Mutating a minibinder against Stage V sporulation protein S

The starting design is a 69-residue minibinder, modelled with its first strand paired against a strand of the target, Stage V sporulation protein S from Bacillota. Its helices lie across the neighbouring sheet and a target helix.

Target sequence: MKGADNIVEMKIGSGTKNGEKIRGYAPRCGKSLCELLKQNGEINIKSMGGAATNNAVKAIAHAQNLLEEENLGLIADSFVFKTEHMIREDGAEVDGVLLQIHTKLVA

Starting binder: NEKDKEVKITREELVSRLRAHGFKVTPRNERKYIGLVLILYAAYSEDGDREAIEKAIEEAKKELEEFNQ

Predicted starting complex, target first:
């Protein structure tokens, strides 16, 4: 999926499904990121919230390890920080924090 | 929509901001310090402006100082 800048996006979530942790979630994300970087040269990673962002950081570390086995690398060269403020119908404020990490393959 | 705050920062600028706050950033620890700031921003920030990034950096510094005491 390409975003507004025509860069392929990869969403990384909290790593839970039905309230249970997904086994090996961050390593799987890292493997996917590694493959996508080899295919596309660059990938925008999107995460919402603290748990998802922790997984994104771990996934980058895993992807770096995998790429190094092939004498390649990655660099995370820019970050977009966005807070979305929403007011529910009952008047309560709800905040979401979106982080976008631009990653590039390094040969 | 345009009411949401958004800040774009490069890796180089973020490292510069980390150093300005007293971090000794090297190639070996850069990713760890950046990762900590990203996690703290995403977990605790209520604003999406540059002040929120600066607050996340200071919070990271406090956590590391508390660990060493």
């Amino acid at each position: 999926m390409k975003g507004a800048d025509n860069i392929v996006e990869m969403k990384i979530g909290s790593g839970t499904k039905n309230g249970e942790k997904i086994r090996g979630y961050a390593p799987r994300c890292g493997k996917s990121l590694c493959e996508l970087l080899k295919q596309n040269g660059e990938i925008n990673i999107k995460s919402m919230g603290g748990a998802a962002t922790n997984n994104a950081v771990k996934a980058i570390a895993h992807a770096q390890n995998l790429l190094e086995e092939e004498n390649l690398g990655l660099i995370a060269d820019s970050f977009v920080f966005k807070t979305e403020h929403m007011i529910r119908e009952d008047g309560a404020e709800v905040d979401g924090v979106l982080l976008q990490i631009h990653t590039k393959l390094v040969a | 929509n345009e009411k949401d705050k958004e800040v774009k920062i490069t890796r180089e600028e973020l490292v510069s901001r980390l150093r300005a706050h007293g971090f000794k950033v090297t190639p070996r620890n850069e990713r760890k310090y950046i990762g900590l700031v990203l996690i703290l921003y995403a977990a605790y920030s209520e604003d999406g402006d540059r002040e929120a990034i600066e607050k996340a950096i200071e919070e990271a510094k406090k956590e590391l100082e508390e660990f060493n005491q």

The binder's Val7 and Ile9 make backbone hydrogen bonds with the target's Phe81 and Phe79, and binder side chains gather around both rings. Nothing here is measured in a lab: the structures are predicted, and every outcome is a model's judgement of the interface. Each round mutates the template, meaning the best binder so far, which changes only when a variant outperforms it.

1. What happens with Glu6→Lys in the binder's strand and Ile34→Arg in its second helix? The variant is far less likely to bind, by the model, and has no reliable placement. In the template, Glu6 rests on target Val80 and Ile34 on target Phe79. A charged arginine may suit that nonpolar contact poorly, though the charge reversal at position 6 could also matter.

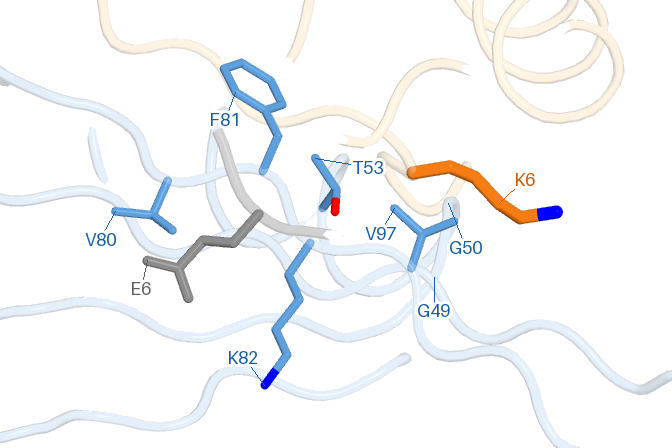
Glu6→Lys, overlaid on the template's pose, near target Val80, Phe81 and Lys82, with the old side chain gray, the new one orange and target residues blue. Each close-up shows one of several predicted models, with close polar atoms joined by dashes; the discussion ignores those that don't recur across predictions.

2. How does the binder fare with Ile9→Arg in the strand and Ile39→Val in the second helix? It underperforms badly in silico, and the model cannot dock it with confidence. Ile9 lies against target Phe79 and Phe81, while Ile39 meets target Thr53, Asn54 and Val57. Valine only removes a methyl group, so bringing a charge to the aromatic rings is the likelier cause.

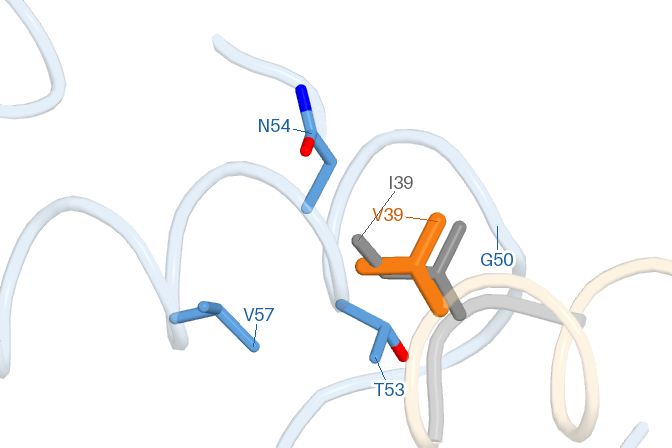
Ile39→Val beside target Thr53, Asn54 and Val57.

3. What about Glu6→Tyr with Leu38→Met, in the second helix? By the model, binding becomes much less likely, and the complex is uncertain. Leu38 nestles among target Phe79, Phe81 and Leu99. Flexible, unbranched methionine may fill that space less well, but the bulky tyrosine replacing glutamate beside target Val80 cannot be ruled out.

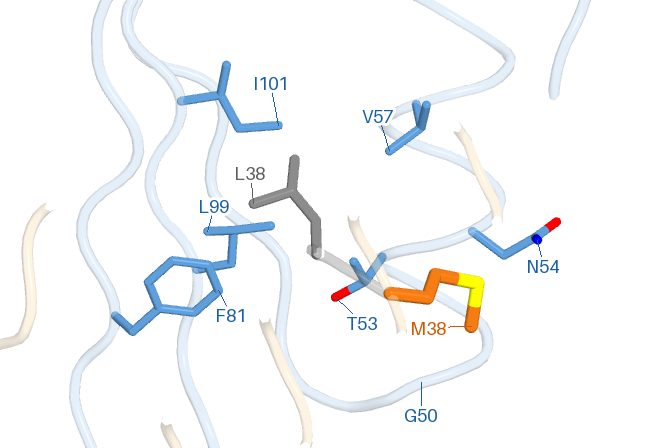
Leu38→Met near target Phe81, Leu99 and Ile101.

4. What follows from Val7→Ile, Arg17→Leu, Ala42→Lys and Glu46→Arg? This variant plainly underperforms in silico. Ile7 keeps the backbone bond to target Phe81, position 17 in the first helix still has no steady contact, and Arg46, in a loop, gains a salt bridge with target Asp95. But where Ala42 sat against target Thr53, lysine only grazes target Gly50. The binder's Ile39 also loses Thr53, and its Gly48 loses a backbone bond to target Thr83, suggesting that the long lysine shifts the second helix.

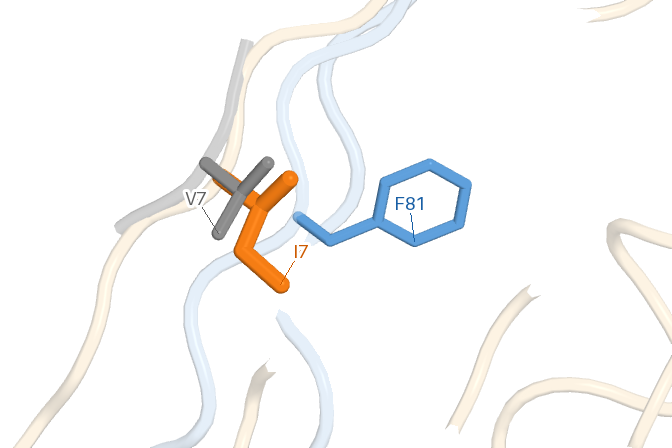
Val7→Ile beside target Phe81.

5. How does Leu38→Met do alongside Gly48→Lys, in the loop? The pair is far less likely to bind, by the model, and no dependable pose emerges. Glycine allows unusual backbone angles, so lysine may strain the loop where it bonds to target Thr83. Methionine at 38 is also shared with round 3, which casts suspicion on it without isolating it.

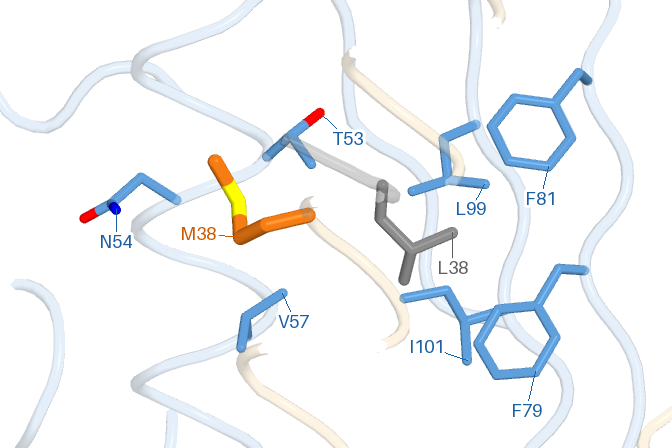
Leu38→Met among target Phe79, Phe81 and Leu99.

6. What do Ile39→Val, Ala43→Leu, Glu46→Ile and Asp47→Ile do together? In silico the variant underperforms by a wide margin, with its position unresolved. In the template, Ala43 just reaches target Gly50, and both acidic loop residues brush target Thr83. Leucine may crowd the target helix, and the isoleucines may suit a polar loop poorly.

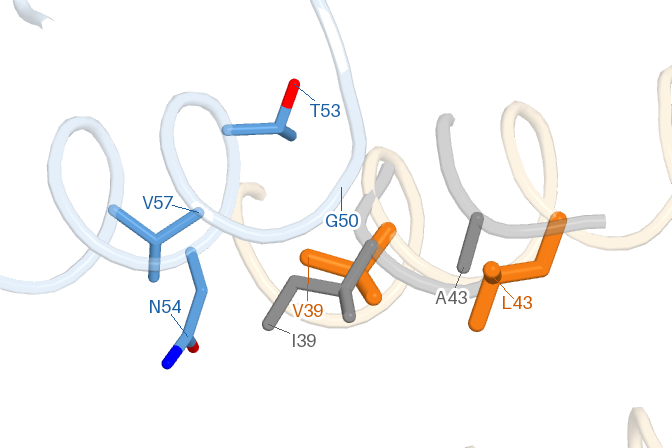
Ile39→Val and Ala43→Leu facing target Gly50, Thr53, Asn54 and Val57.

7. What is the effect of Leu38→Phe and Ala42→Met, a helical turn apart? The model rates binding much less likely and finds no convincing arrangement. Leu38 already contacts target Phe79, Phe81 and Leu99, and Ala42 is close against target Thr53. Enlarging both may hold the helix away from the target.

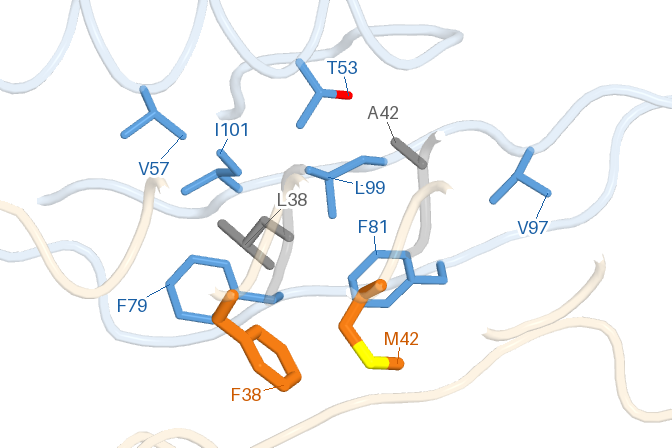
Leu38→Phe and Ala42→Met near target Thr53, Phe79, Phe81 and Leu99.

8. Where do Val7→Leu, Arg11→Gly, Arg31→Asn and Tyr41→Val lead? The design underperforms heavily in silico and cannot be placed reliably. Val7 pairs with the target strand, and Arg31 leans on target Ala61. Arg11, in the first helix, lies along target Ile75 and Asp77, while Tyr41, in the second, covers target Phe81 and Val97. Shrinking these large side chains probably removes too much contact surface.

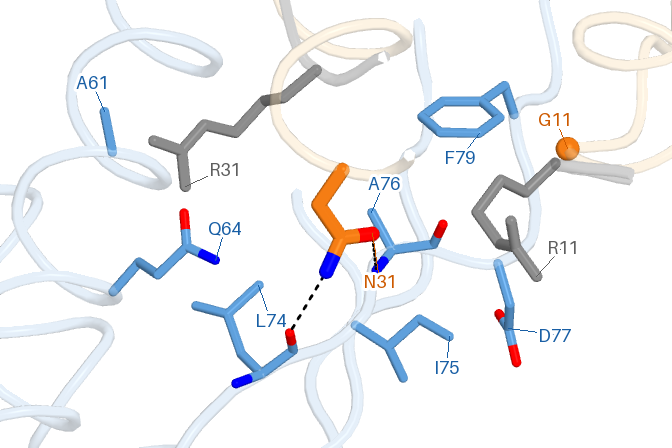
Arg11→Gly and Arg31→Asn with target Ala61, Ile75 and Asp77.

9. How about Glu6→Ala, Ile9→Thr, Gly35→Leu and Tyr41→Asp? Binding is far less likely, by the model, which gives no trustworthy complex. Threonine and aspartate put polar groups where Ile9 and Tyr41 meet the target's phenylalanines. Alanine offers target Val80 less surface, and leucine adds bulk where Gly35 passes target Val57. Any of these could contribute.

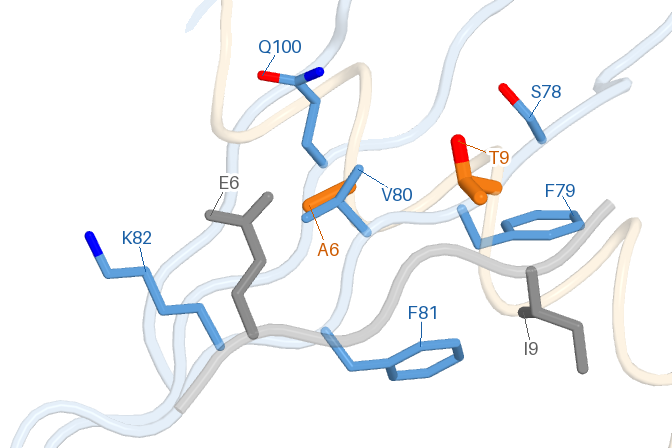
Ile9→Thr and Glu6→Ala, overlaid on the template's pose, along target Phe79, Val80 and Phe81.

10. What comes of Glu6→Lys, Leu14→Phe, Tyr41→Gln and Glu46→His? The combination strongly underperforms in silico, without a settled pose. Leu14, in the first helix, touches target Phe79, and a rigid ring may not fit in its place. Glutamine also removes the aromatic surface that Tyr41 offers target Phe81. The charge changes at 6 and 46 cannot be judged separately.

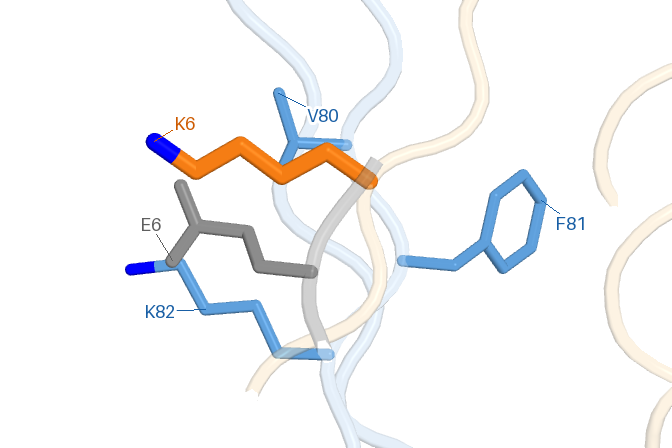
Glu6→Lys beside target Val80, Phe81 and Lys82.

11. What if the mutations are Lys5→Glu, in the strand, and Leu14→Gln? The result is much less likely to bind, by the model, and its docking is uncertain. Lys5 only skims target Phe81, Lys82 and Thr83. Leu14 has a firmer, nonpolar contact with target Phe79, so the polar glutamine is a plausible cause.

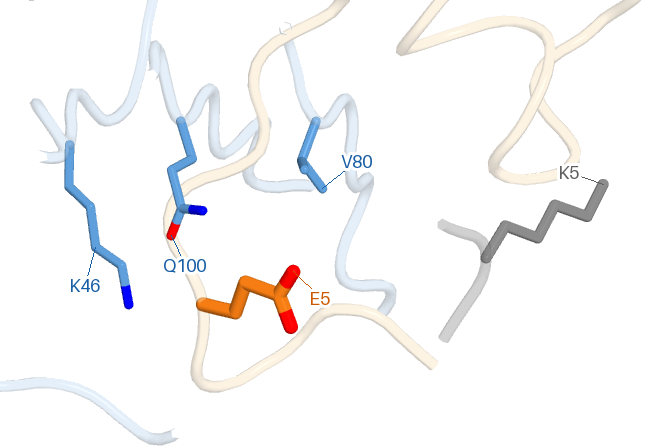
Lys5→Glu, overlaid on the template's pose, with target Lys46, Val80 and Gln100.

12. What happens with Ala42→Ser and Glu46→Lys? The variant outperforms the template in silico and replaces it. Ser42 keeps alanine's contact with target Thr53, adds a hydrogen bond to it and reaches target Gly49. A hydroxyl on a small side chain seems to suit this tight spot. Lys46 lightly touches target Thr83 and Asp95, where its positive charge may help, so serine cannot take sole credit. The gain comes despite the binder's Ile9 losing contact with target Phe81.

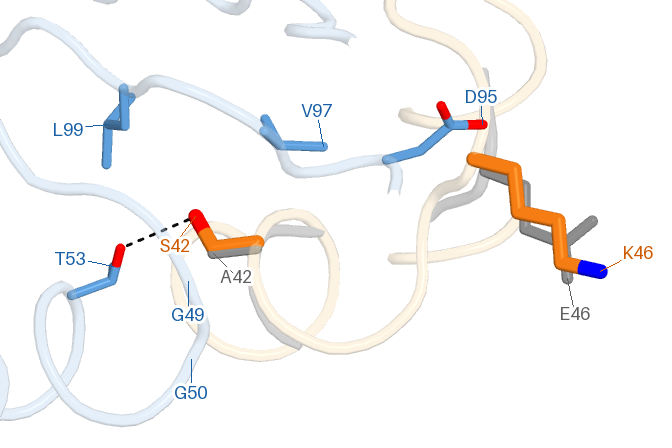
Ala42→Ser and Glu46→Lys near target Gly49, Thr53 and Asp95.

13. What results from Lys8→Thr, Arg31→Asn, Ser45→Ala and Gly48→Ala? By the model, this design is more likely to bind, and it becomes the template. Ala48 trades glycine's backbone bond to target Thr83 for packing against target Phe81 and Lys82. Thr8, a residue well suited to strands, stays on target Val80, while Asn31 and Ala45 only brush target Gln64 and Val97 respectively. The binder's Arg11 gains a hydrogen bond to the backbone of target Ala76. The new contacts may explain the gain, but no mutation is isolated.

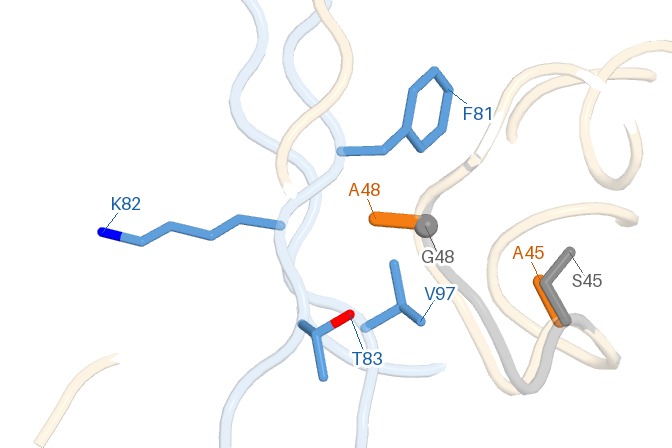
Gly48→Ala and Ser45→Ala beside target Phe81, Lys82, Thr83 and Val97.

14. How do Ile9→Tyr, Arg11→Tyr, Gly35→Ile and Ser42→Leu perform? They underperform severely in silico, leaving no credible pose. Ile9 and Arg11 sit along the target strand, Gly35 near target Val57, and Ser42 against target Thr53. The new side chains are all bulky and may crowd these sites, and leucine cannot make serine's hydrogen bond.

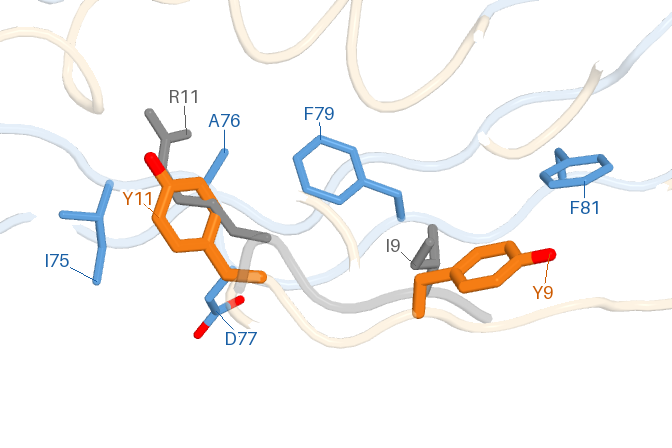
Arg11→Tyr and Ile9→Tyr near target Ile75, Asp77, Phe79 and Phe81.

15. What about Arg11→Tyr with its neighbour Glu12→Asp? The model finds this pair far less likely to bind. Tyr11 retains the backbone bond and packing with target Asp77, but loses arginine's contact with target Ile75 and hydrogen bond to target Ala76. Asp12 gives up only a faint touch on Asp77. The loss of arginine's reach, and perhaps its charge beside an aspartate, is the likelier explanation.

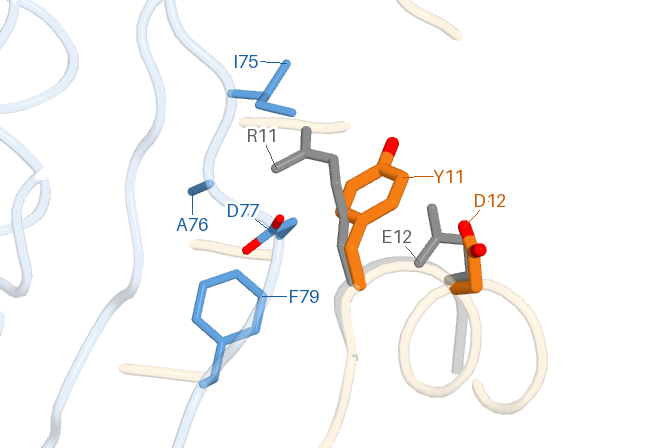
Arg11→Tyr and Glu12→Asp beside target Ile75, Ala76 and Asp77.

16. What do Lys5→Met, Glu6→Lys, Arg11→Pro and Leu38→Phe bring? In silico, the variant greatly underperforms. Met5 keeps the template's backbone bond to target Thr83, and Lys6 its contacts with target Val80 and Lys82. Pro11 touches target Asp77 and Phe79 but, lacking a backbone NH and a long side chain, loses arginine's hydrogen bonds. Phe38 additionally reaches target Ile101, yet the binder's Leu14 leaves target Phe79 and its Ile39 leaves target Val57. The larger ring may be displacing its neighbours.

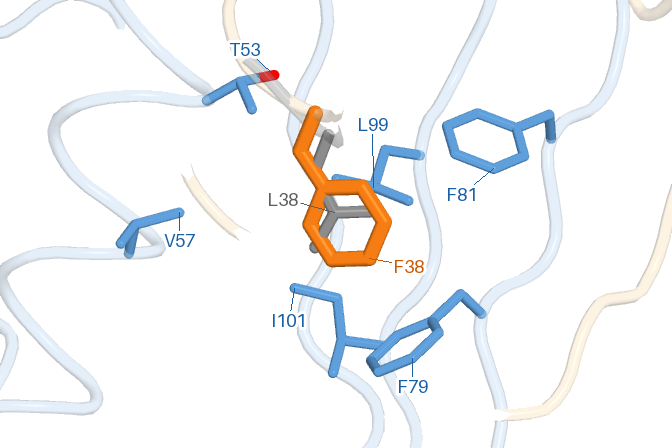
Leu38→Phe among target Phe79, Phe81, Leu99 and Ile101.

17. How does Ile39→Val fare with Ile53→Leu, in the binder's third helix? It is about as likely to bind as the template, by the model, so the template stays. Val39 holds target Thr53 and Asn54 but no longer reaches Val57, and Leu53 loses isoleucine's contact with target Phe81. Those contacts appear dispensable here, which suggests that the other mutations drove the losses in rounds 2 and 6.

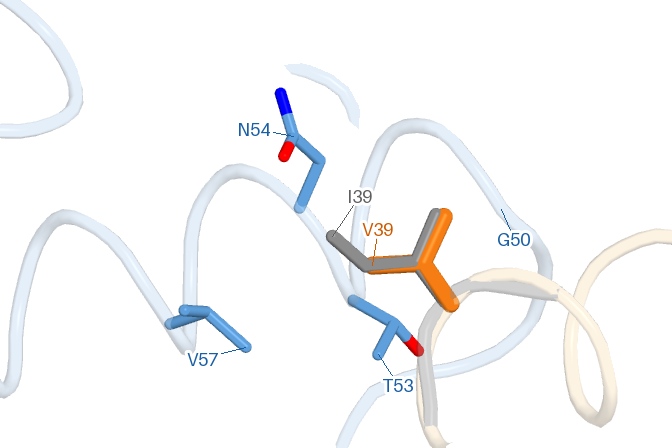
Ile39→Val facing target Thr53, Asn54 and Val57.

18. What is the outcome of Glu6→Lys, Arg11→Phe, Ile34→Arg and Tyr41→Gln? The variant underperforms drastically in silico, and the model cannot settle on a complex. Phenylalanine cannot make arginine's side-chain bond to target Ala76, and polar residues replace Ile34 and Tyr41 against target Phe79 and Phe81. Several of these changes probably add up.

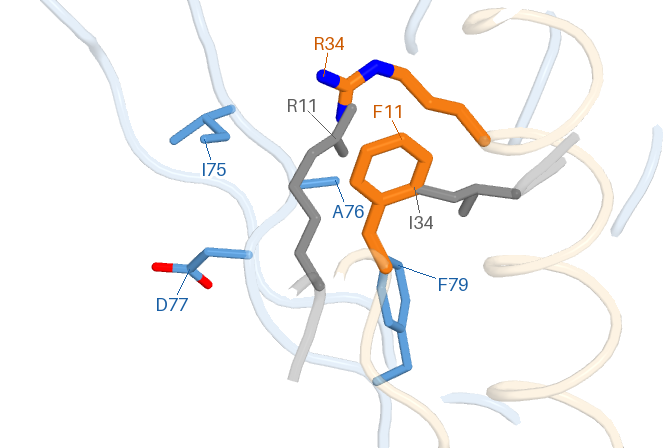
Arg11→Phe and Ile34→Arg, overlaid on the template's pose, near target Ile75, Asp77 and Phe79.

The best design overall is the template from round 13, carrying Lys8→Thr, Arg31→Asn, Ala42→Ser, Ser45→Ala, Glu46→Lys and Gly48→Ala. Its interface is confidently predicted, and by the model it is far more likely to bind than the starting design.

Final binder: NEKDKEVTITREELVSRLRAHGFKVTPRNENKYIGLVLILYSAYAKDADREAIEKAIEEAKKELEEFNQ

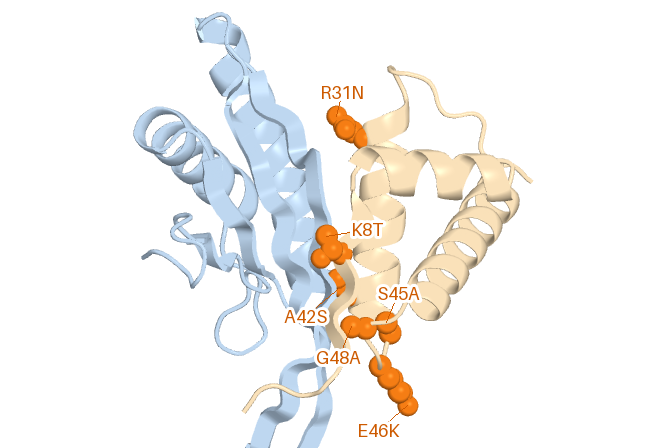
The final complex, with the target pale blue, the binder pale orange and side chains that differ from the start as orange spheres.

What does this target want from a binder? Mutations always came in groups, so preferences at single positions are inferences. The predictions favor a strand whose backbone pairs, through binder positions 5, 7 and 9, with target Thr83, Phe81 and Phe79. They favor nonpolar cover for those phenylalanines from the binder's Ile9, Leu14, Ile34, Leu38 and Tyr41, and an arginine at 11 that reaches target Ile75, Ala76 and Asp77.

Against the target helix, the model prefers a small residue at binder position 42, especially a serine bonding to Thr53, and accepts isoleucine or valine at 39. In the loop, alanine at 48 and lysine at 46 accompany the gains. The predictions argue against charged or polar groups on the aromatic patch, bulk at 35 or 42, methionine or phenylalanine at 38, and replacing Arg11. Every variant that replaces the binder's Glu6 also underperforms, though the contacts do not show why.